# Shaping a minibinder against acyl carrier protein

The starting design is a 79-residue helical minibinder that lays its first two helices against an acyl carrier protein from an unclassified Chryseobacterium. Every structure and binding effect described here is computed, not measured.

Target sequence: MTKQEFLAELKENLEIESEFNFDTKLQELEEWDSMTAMVLIGYVSENFDTVLTSDDIESFNTVNDIIEKIGLDKFS

Starting binder: QEEEEERRRRRRREFRDYYDFIRRNIEKFREPIRRGEASEERRRRFKRIAEILIRFLEKDPDPEARDVIEELRLAIELL

Computed backbone of the complex, before any changes:
């Protein structure tokens, strides 16, 4: 999965209607809450075999931060 | 096969906090519904998210995942 595909999948699965790109400030989004966190953790576990914690979620400022936590080597 | 089983075991141990996280969020969501304070939009959003979580959990072989699935299904029915 490419980074651009990941961005599109996040927008869809988290149901983000706002403008959404790699530099979007996640914690400023109304849609960024504990419900989106639950989906993100499950999605990343299923697709990247990576376990995110609640501390990880709180540390993310942008989508790039999520990609770095997953590992750049896991993206094509 | 042995390596795959060990990977699954490790994953289940790491995921226990996730099951508790889901359960806490179900309770947080149901409180406003009991008080009649949840909007139609918020109830629909919870239903869609719960359905997504069920899909992920159905792939999880841990028996606790099945318990969480049933809790999510009940929460959807009580919307």

Both helices meet the target's helical stretch from Ser34 to Glu46, which presents nonpolar Met35, Met38, Val39 and Ile41. Nearby target loops carry acidic Glu15, Asp33 and Asp49.

Each variant edits the incumbent, the best binder so far. Its edits carry forward only if it becomes the new incumbent.

## The central helix and its acidic rim

Problem: Binder Tyr18 packs against target Met38, Ile41 and Gly42, hydrogen-bonding to the Met38 and Gly42 backbones. Binder Ile49 touches target Met35 and Val39. What does Tyr18Trp + Ile49Lys do?

Solution: Computed binding goes down. The tryptophan loses the Gly42 hydrogen bond, while the lysine leaves Val39 and bonds with target Glu31, Asp33 and Thr36. These polar gains apparently fail to repay the losses.

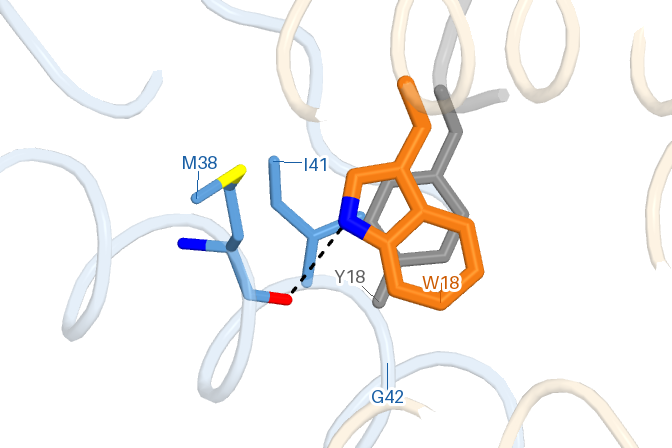
Tyr18Trp beside target Met38, Ile41 and Gly42, with the old side chain gray, the new one orange and target residues blue. The close-ups each come from a single predicted structure, whose polar contacts are dashed; the text counts only contacts that most of the models share.

Problem: Binder Arg11 and Arg48 form salt bridges with target Asp49 and Glu15, respectively. How does Arg11Gln + Arg48Gln fare?

Solution: The pair is expected to hurt. The variant cannot be placed reliably, so its contacts are unknown, but neutral glutamines cannot form those bridges.

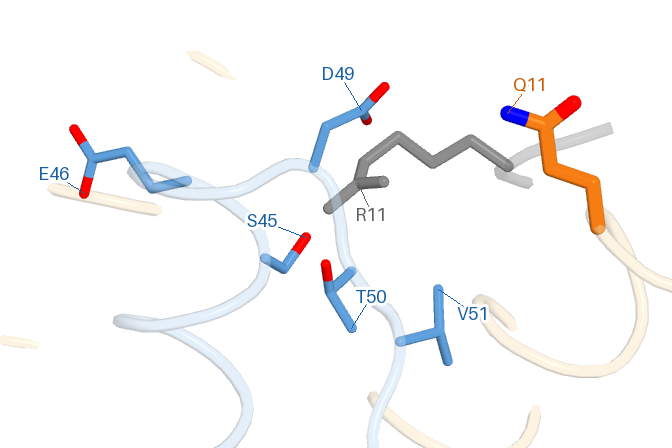
Arg11Gln, overlaid on the incumbent's pose, near target Asp49 and Val51.

Problem: Binder Asn25 hydrogen-bonds to target Ser34 and touches Met38, and binder Ile52 rests on target Val39. What follows from Asn25Glu + Ile52Lys?

Solution: Computed binding goes up, and this variant becomes the incumbent. The glutamate keeps the asparagine's contacts. The lysine retains Val39, reaches target Asn13 and forms a salt bridge with target Glu15, while binder Phe56 also gains Val39. A long chain with a charged tip plausibly suits this border between nonpolar and acidic surface, though neither edit is tested alone.

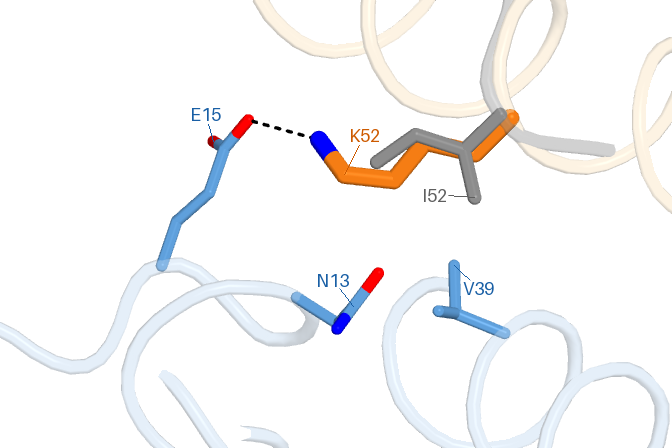
Ile52Lys with target Asn13, Glu15 and Val39.

## Around the two methionines

Problem: Binder Phe21 covers target Ser34, Ala37, Met38 and Ile41, whereas binder Arg23 makes no lasting contact. What about Phe21Lys + Arg23Ile?

Solution: The calculation disfavors it. The lysine keeps only Met38 from that patch and hydrogen-bonds to target Ser54, while binder Tyr18 loses target Gly42. Reduced aromatic coverage is the likely cost.

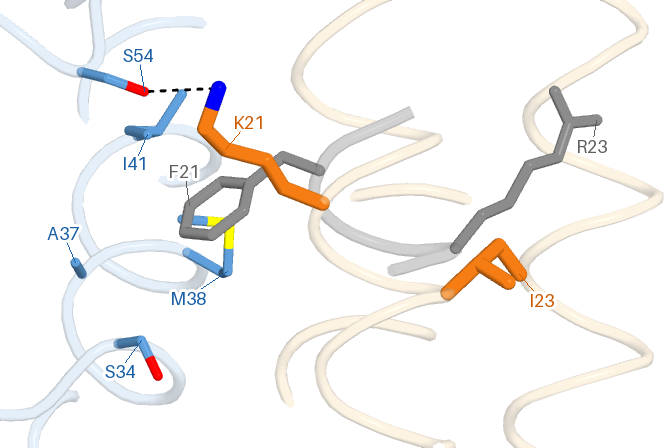
Phe21Lys + Arg23Ile with target Ser34, Ala37, Met38, Ile41 and Ser54.

Problem: Binder Glu41 has no regular partner, and binder Ile49 sits on target Met35 and Val39. How does Glu41His + Ile49Lys compare?

Solution: The predicted effect is strongly negative. The histidine remains unengaged. The lysine keeps both partners, touches target Thr36 and bonds to target Leu14's backbone, but binder Tyr18 and Arg45 lose some packing. Holding a charge against nonpolar surface may be costly.

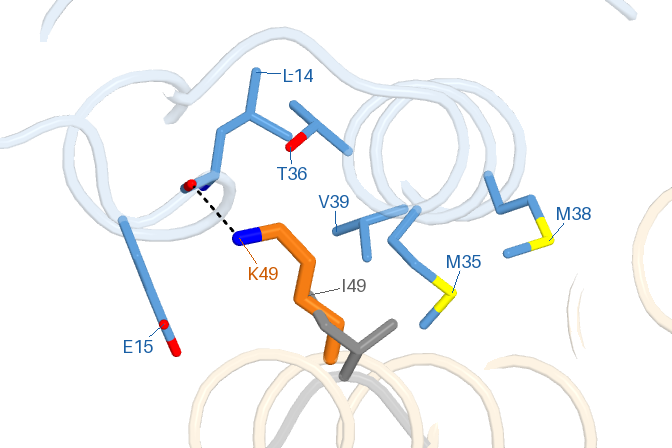
Ile49Lys among target Leu14, Met35, Thr36 and Val39.

Problem: Binder Tyr18 bonds to the target's backbone, and binder Ile49 meets target Met35 and Val39. What happens with Tyr18Leu + Ile49Lys?

Solution: Computed binding goes down sharply. No dependable pose emerges to explain this, although leucine lacks tyrosine's hydrogen-bonding hydroxyl.

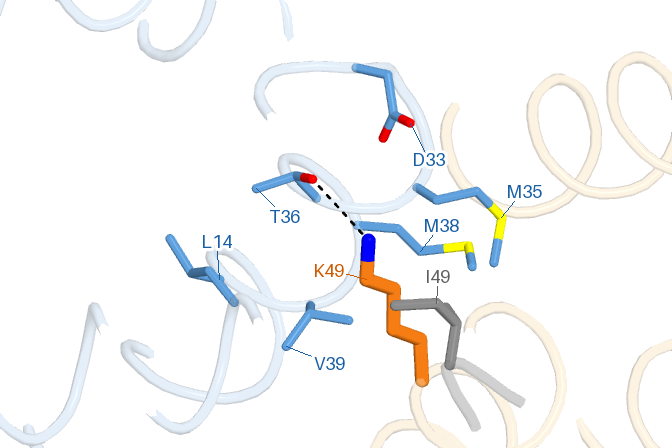
Ile49Lys near target Asp33, Met35 and Val39.

## The periphery and the first binder helix

Problem: Neither Arg8 nor Glu58 of the binder touches the target consistently. What does Arg8Ala + Glu58Ser change?

Solution: It is predicted to be harmless but no improvement, so the incumbent stays. The new residues are equally unengaged, which probably explains the tie.

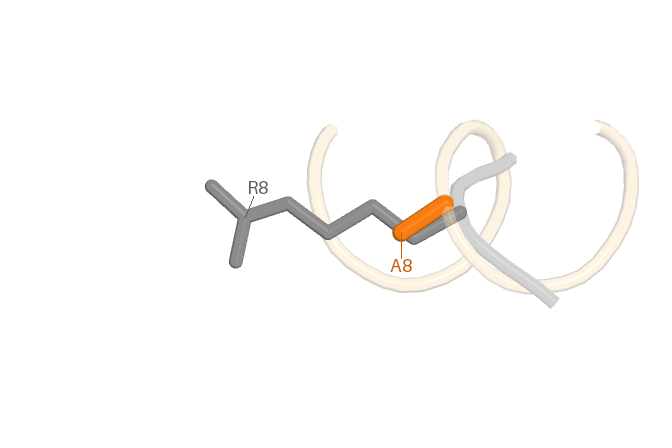
Arg8Ala, with no target residue near enough to draw.

Problem: Binder Phe15 lies against target Ser45 and Val51, and binder Arg48 pairs with target Glu15. How does Phe15Tyr + Arg48Asp perform?

Solution: This variant is predicted to be harmful. The tyrosine keeps the packing and adds a hydrogen bond to Ser45, but the aspartate puts negative charge beside Glu15. Trading attraction for repulsion likely outweighs the added bond.

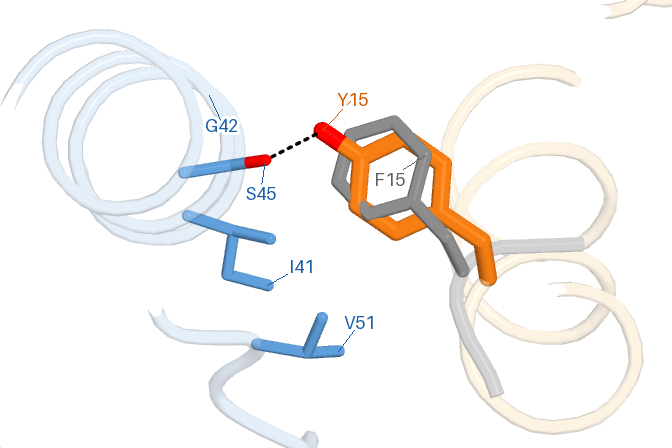
Phe15Tyr beside target Ser45 and Val51.

Problem: Binder Arg8 lacks a stable contact, while binder Ile22 leans on target Met38. What comes of Arg8Ala + Ile22Thr?

Solution: It is expected to hurt badly. The threonine only grazes Met38, binder Phe15 and Tyr18 lose contacts, and binder Glu25 and Glu41 approach target acids. Since Arg8Ala is tolerated in the previous variant, the smaller, polar threonine is the likelier cause.

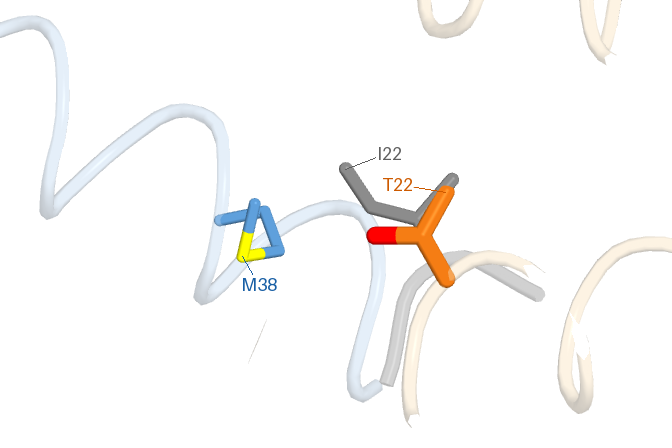
Ile22Thr beside target Met38, with the old binder overlaid on the new pose.

Problem: Binder Phe21 and Ile49 cover the patches around target Met38 and Met35, respectively. Where does Phe21Arg + Ile49Lys lead?

Solution: The predicted effect is negative. The pose shifts, the arginine pairs with target Glu58, and the lysine bonds with target Glu31, Asp33 and Thr36. Both leave their nonpolar patches, and the new salt bridges seem a poor substitute.

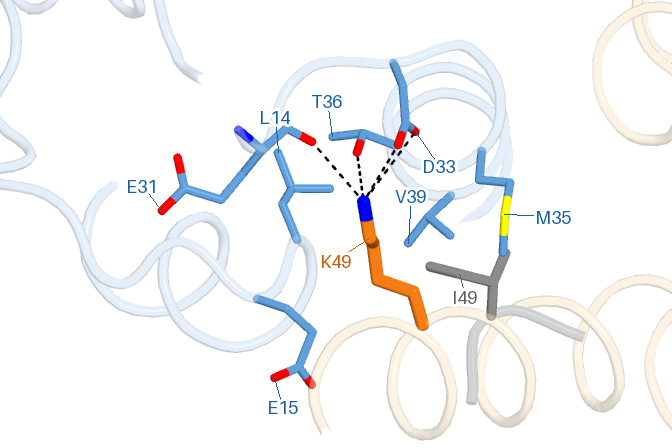
Ile49Lys with target Glu15, Glu31, Asp33 and Thr36.

Problem: Binder Tyr18 bonds to target Met38 and Gly42, and binder Lys59 forms a salt bridge with target Glu46. What does Tyr18Leu + Lys59Gln do?

Solution: The calculation strongly disfavors it. Its placement is too uncertain to read contacts from, but removing both the hydroxyl and the charge could cost each helix an anchor.

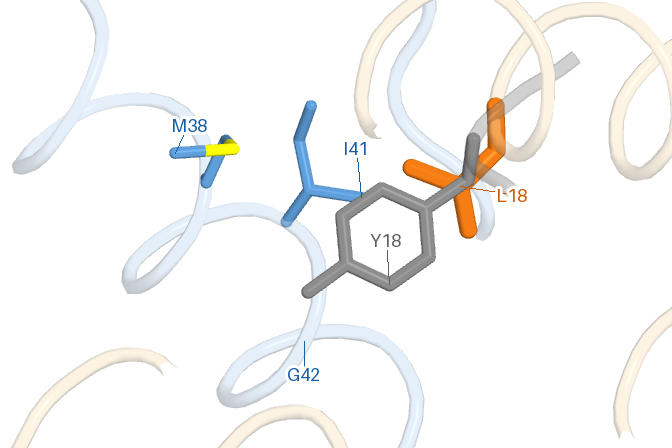
Tyr18Leu near target Met38, Ile41 and Gly42.

## Along the second binder helix

Problem: Binder Glu25 contacts target Ser34 and Met38, and binder Lys52 contacts target Asn13, Glu15 and Val39. How does Glu25Asn + Lys52Arg fare?

Solution: Computed binding goes down. Both positions keep their partners, and the arginine adds a hydrogen bond to Asn13, yet binder Phe56 and Lys59 lose packing. The bulkier arginine may disturb its neighbors, or restoring asparagine may itself be costly.

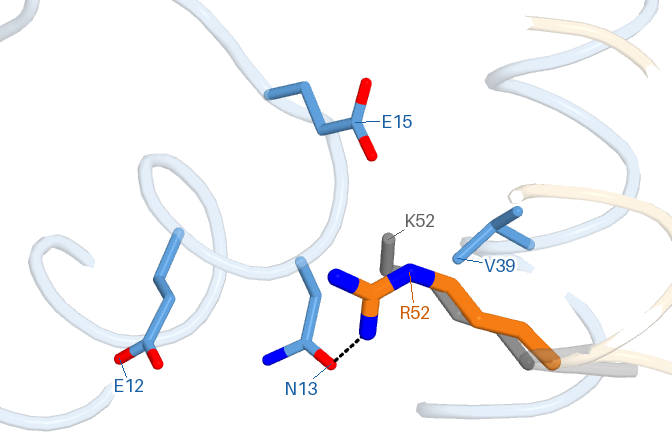
Lys52Arg with target Asn13, Glu15 and Val39.

Problem: Binder Arg45 bonds with target Asp33 and the backbone of target Glu31, and shares target Met35 with binder Phe46. What about Arg45Trp + Phe46Ile?

Solution: The pair is predicted to be very harmful. The isoleucine keeps Met35, and the tryptophan packs broadly but makes neither polar bond. Covering acidic residues with an uncharged ring may be unfavorable, even though binder Arg42 takes over the Asp33 bridge.

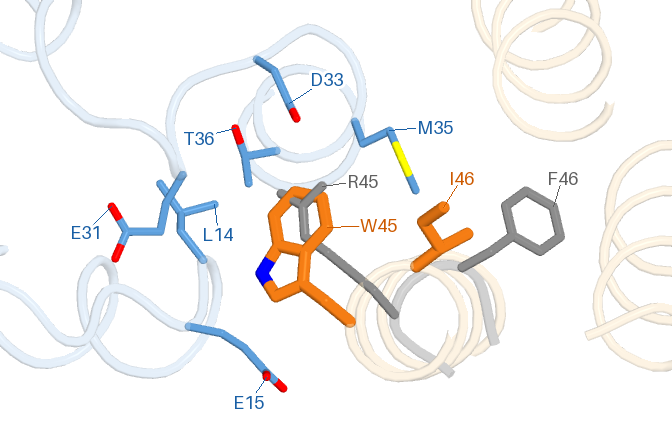
Arg45Trp + Phe46Ile with target Glu15, Glu31, Asp33, Met35 and Thr36.

Problem: Binder Ile49 touches target Met35 and Val39, while Val68, on the binder's third helix, has no persistent target partner. What results from Ile49Lys + Val68Ile?

Solution: Computed binding goes down steeply. The new isoleucine stays unengaged. The lysine leaves Val39 for target Glu31, Asp33 and Thr36, and binder Tyr18 and Phe21 lose contacts. This suggests that the lysine unsettles the neighboring helix too.

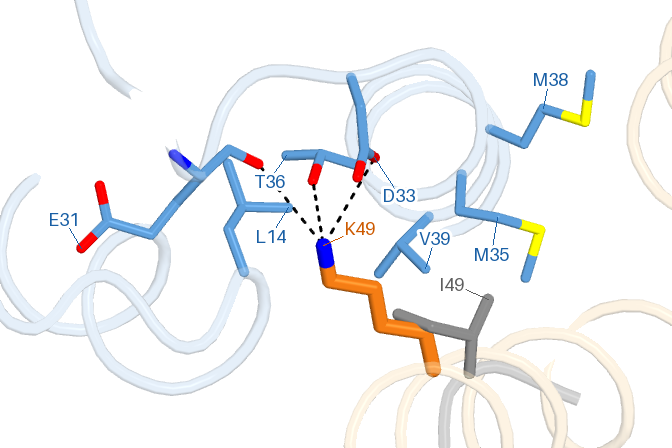
Ile49Lys among target Glu31, Asp33, Met35, Thr36 and Val39.

Problem: Binder Phe46 touches target Met35, and binder Phe56 spans target Val39, Gly42, Tyr43 and Glu46. How does Phe46Ile + Phe56His compare?

Solution: It is disfavored by the calculation. The isoleucine retains Met35. The histidine hydrogen-bonds to Glu46 and the Gly42 backbone but gives up Val39 and Tyr43. Less nonpolar bulk at either position could be responsible.

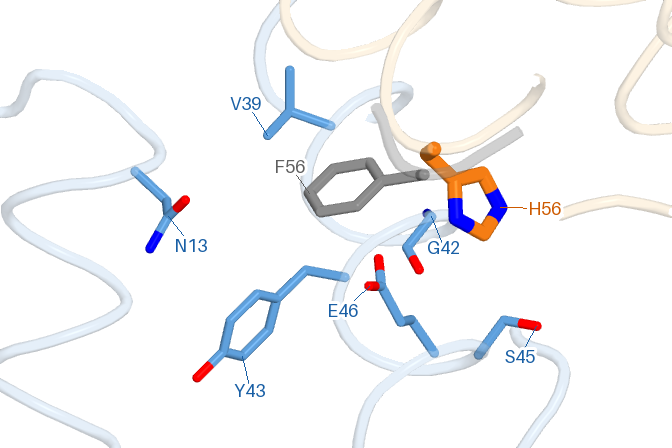
Phe56His beside target Val39, Gly42, Tyr43 and Glu46.

## Around target Ile41 and Val51

Problem: Binder Tyr18 and Phe21 both press against target Met38 and Ile41. What happens with Tyr18Gln + Phe21Tyr?

Solution: A large negative effect is predicted. The glutamine touches only Ile41, and the new tyrosine merely brushes target Ser34 and Ser54. Losing both rings from Met38, along with the backbone hydrogen bonds, probably explains the drop.

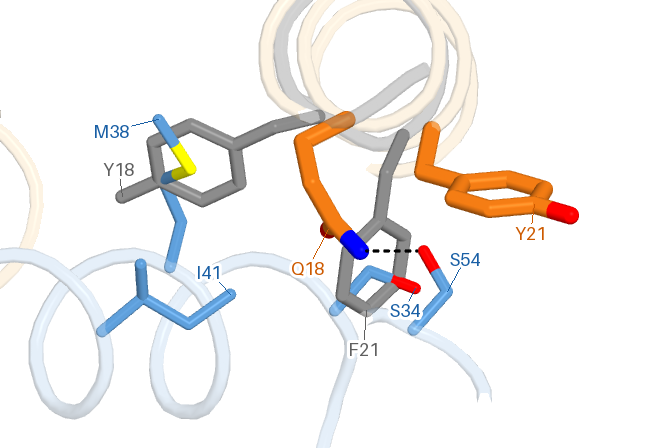
Tyr18Gln + Phe21Tyr near target Ser34, Met38, Ile41 and Ser54, with the old binder overlaid on the new pose.

Problem: Binder Phe15 meets target Ser45 and Val51, and binder Glu41 has no lasting contact. What does Phe15Leu + Glu41His do?

Solution: It is expected to help, and becomes the incumbent. The leucine touches only Val51, and the histidine finds no regular partner, so the contacts do not explain the gain. Removing a negative charge near an acidic target might contribute, but neither edit is isolated.

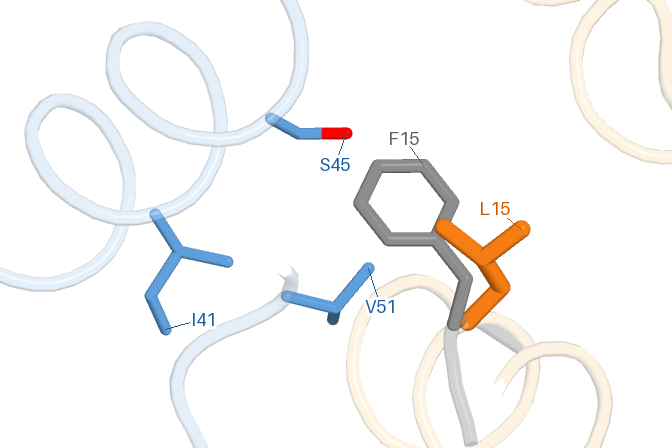
Phe15Leu with target Ile41, Ser45 and Val51.

Problem: Binder Tyr18 still bonds to the target's backbone, and binder Ile49 still covers target Met35 and Val39. How does Tyr18Leu + Ile49Lys fare on this incumbent?

Solution: Again the calculation strongly disfavors it. The leucine reaches only target Ile41, and binder Phe21 loses target Ser34 and Met38. The lysine keeps the old packing and bonds with target Asp33 and Thr36, which apparently cannot compensate.

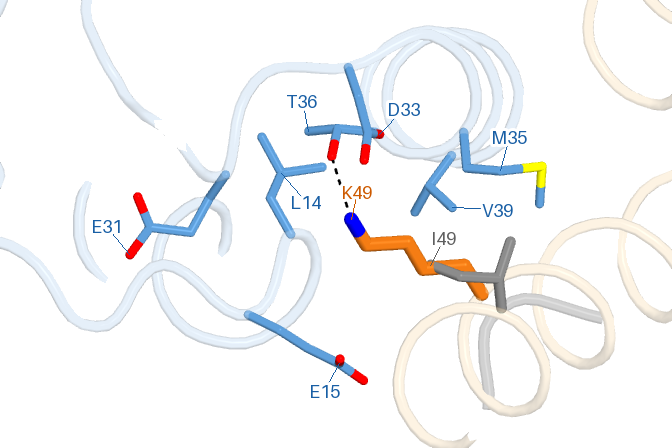
Ile49Lys beside target Asp33, Met35, Thr36 and Val39.

Problem: Binder Tyr18 lies across target Met38, Ile41 and Gly42, while binder Lys47 has no consistent contact. What follows from Tyr18Leu + Lys47Arg?

Solution: This variant is expected to hurt greatly. The leucine keeps only Ile41, and the arginine remains unengaged. Because the second edit is conservative, losing tyrosine's ring and hydroxyl is the probable cause.

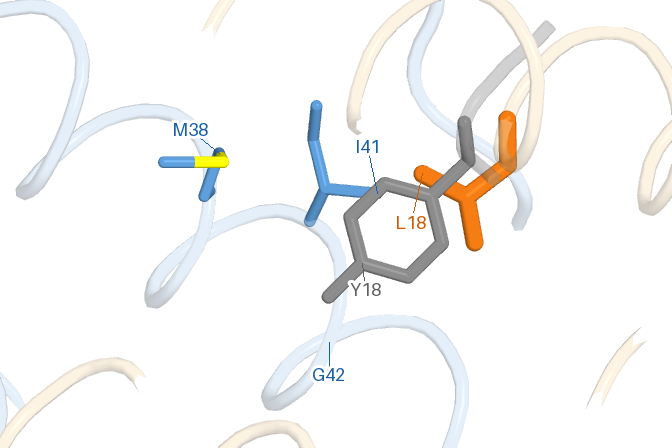
Tyr18Leu with target Met38, Ile41 and Gly42.

## The whole interface

The best design overall carries Phe15Leu + Asn25Glu + Glu41His + Ile52Lys. Its predicted binding is far better than the starting design's, with moderate confidence in the modelled interface.

Final binder: QEEEEERRRRRRRELRDYYDFIRREIEKFREPIRRGEASEHRRRRFKRIAEKLIRFLEKDPDPEARDVIEELRLAIELL

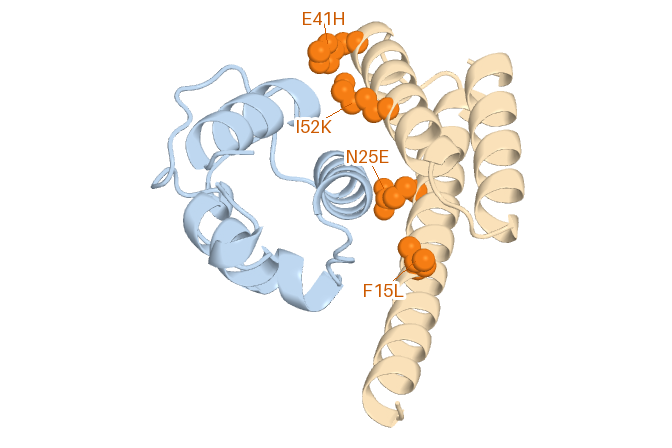
The final complex, with the target pale blue, the binder pale orange and side chains that differ from the start as orange spheres.

The predictions favor a nonpolar center bordered by positive charges, although paired edits make each position's role an inference. At the center, they favor binder Tyr18 for packing and backbone hydrogen bonds, binder Phe21 and Ile22 over target Met38, binder Ile49 on target Met35 and Val39, and binder Phe56 against target Gly42 and Tyr43.

At the rim, they favor binder Arg11, Arg45 and Lys59 facing target Asp49, Asp33 and Glu46, respectively, with binder Arg48 and Lys52 facing target Glu15. In the binder, Lys52 is favored together with Glu25, and Leu15 together with His41.

The predictions argue against replacing binder Tyr18, placing positive charge at position 21 or 49, putting a small polar residue at 22, or setting an acid at 48. On this target, extra polar bonds are not expected to pay for lost central packing.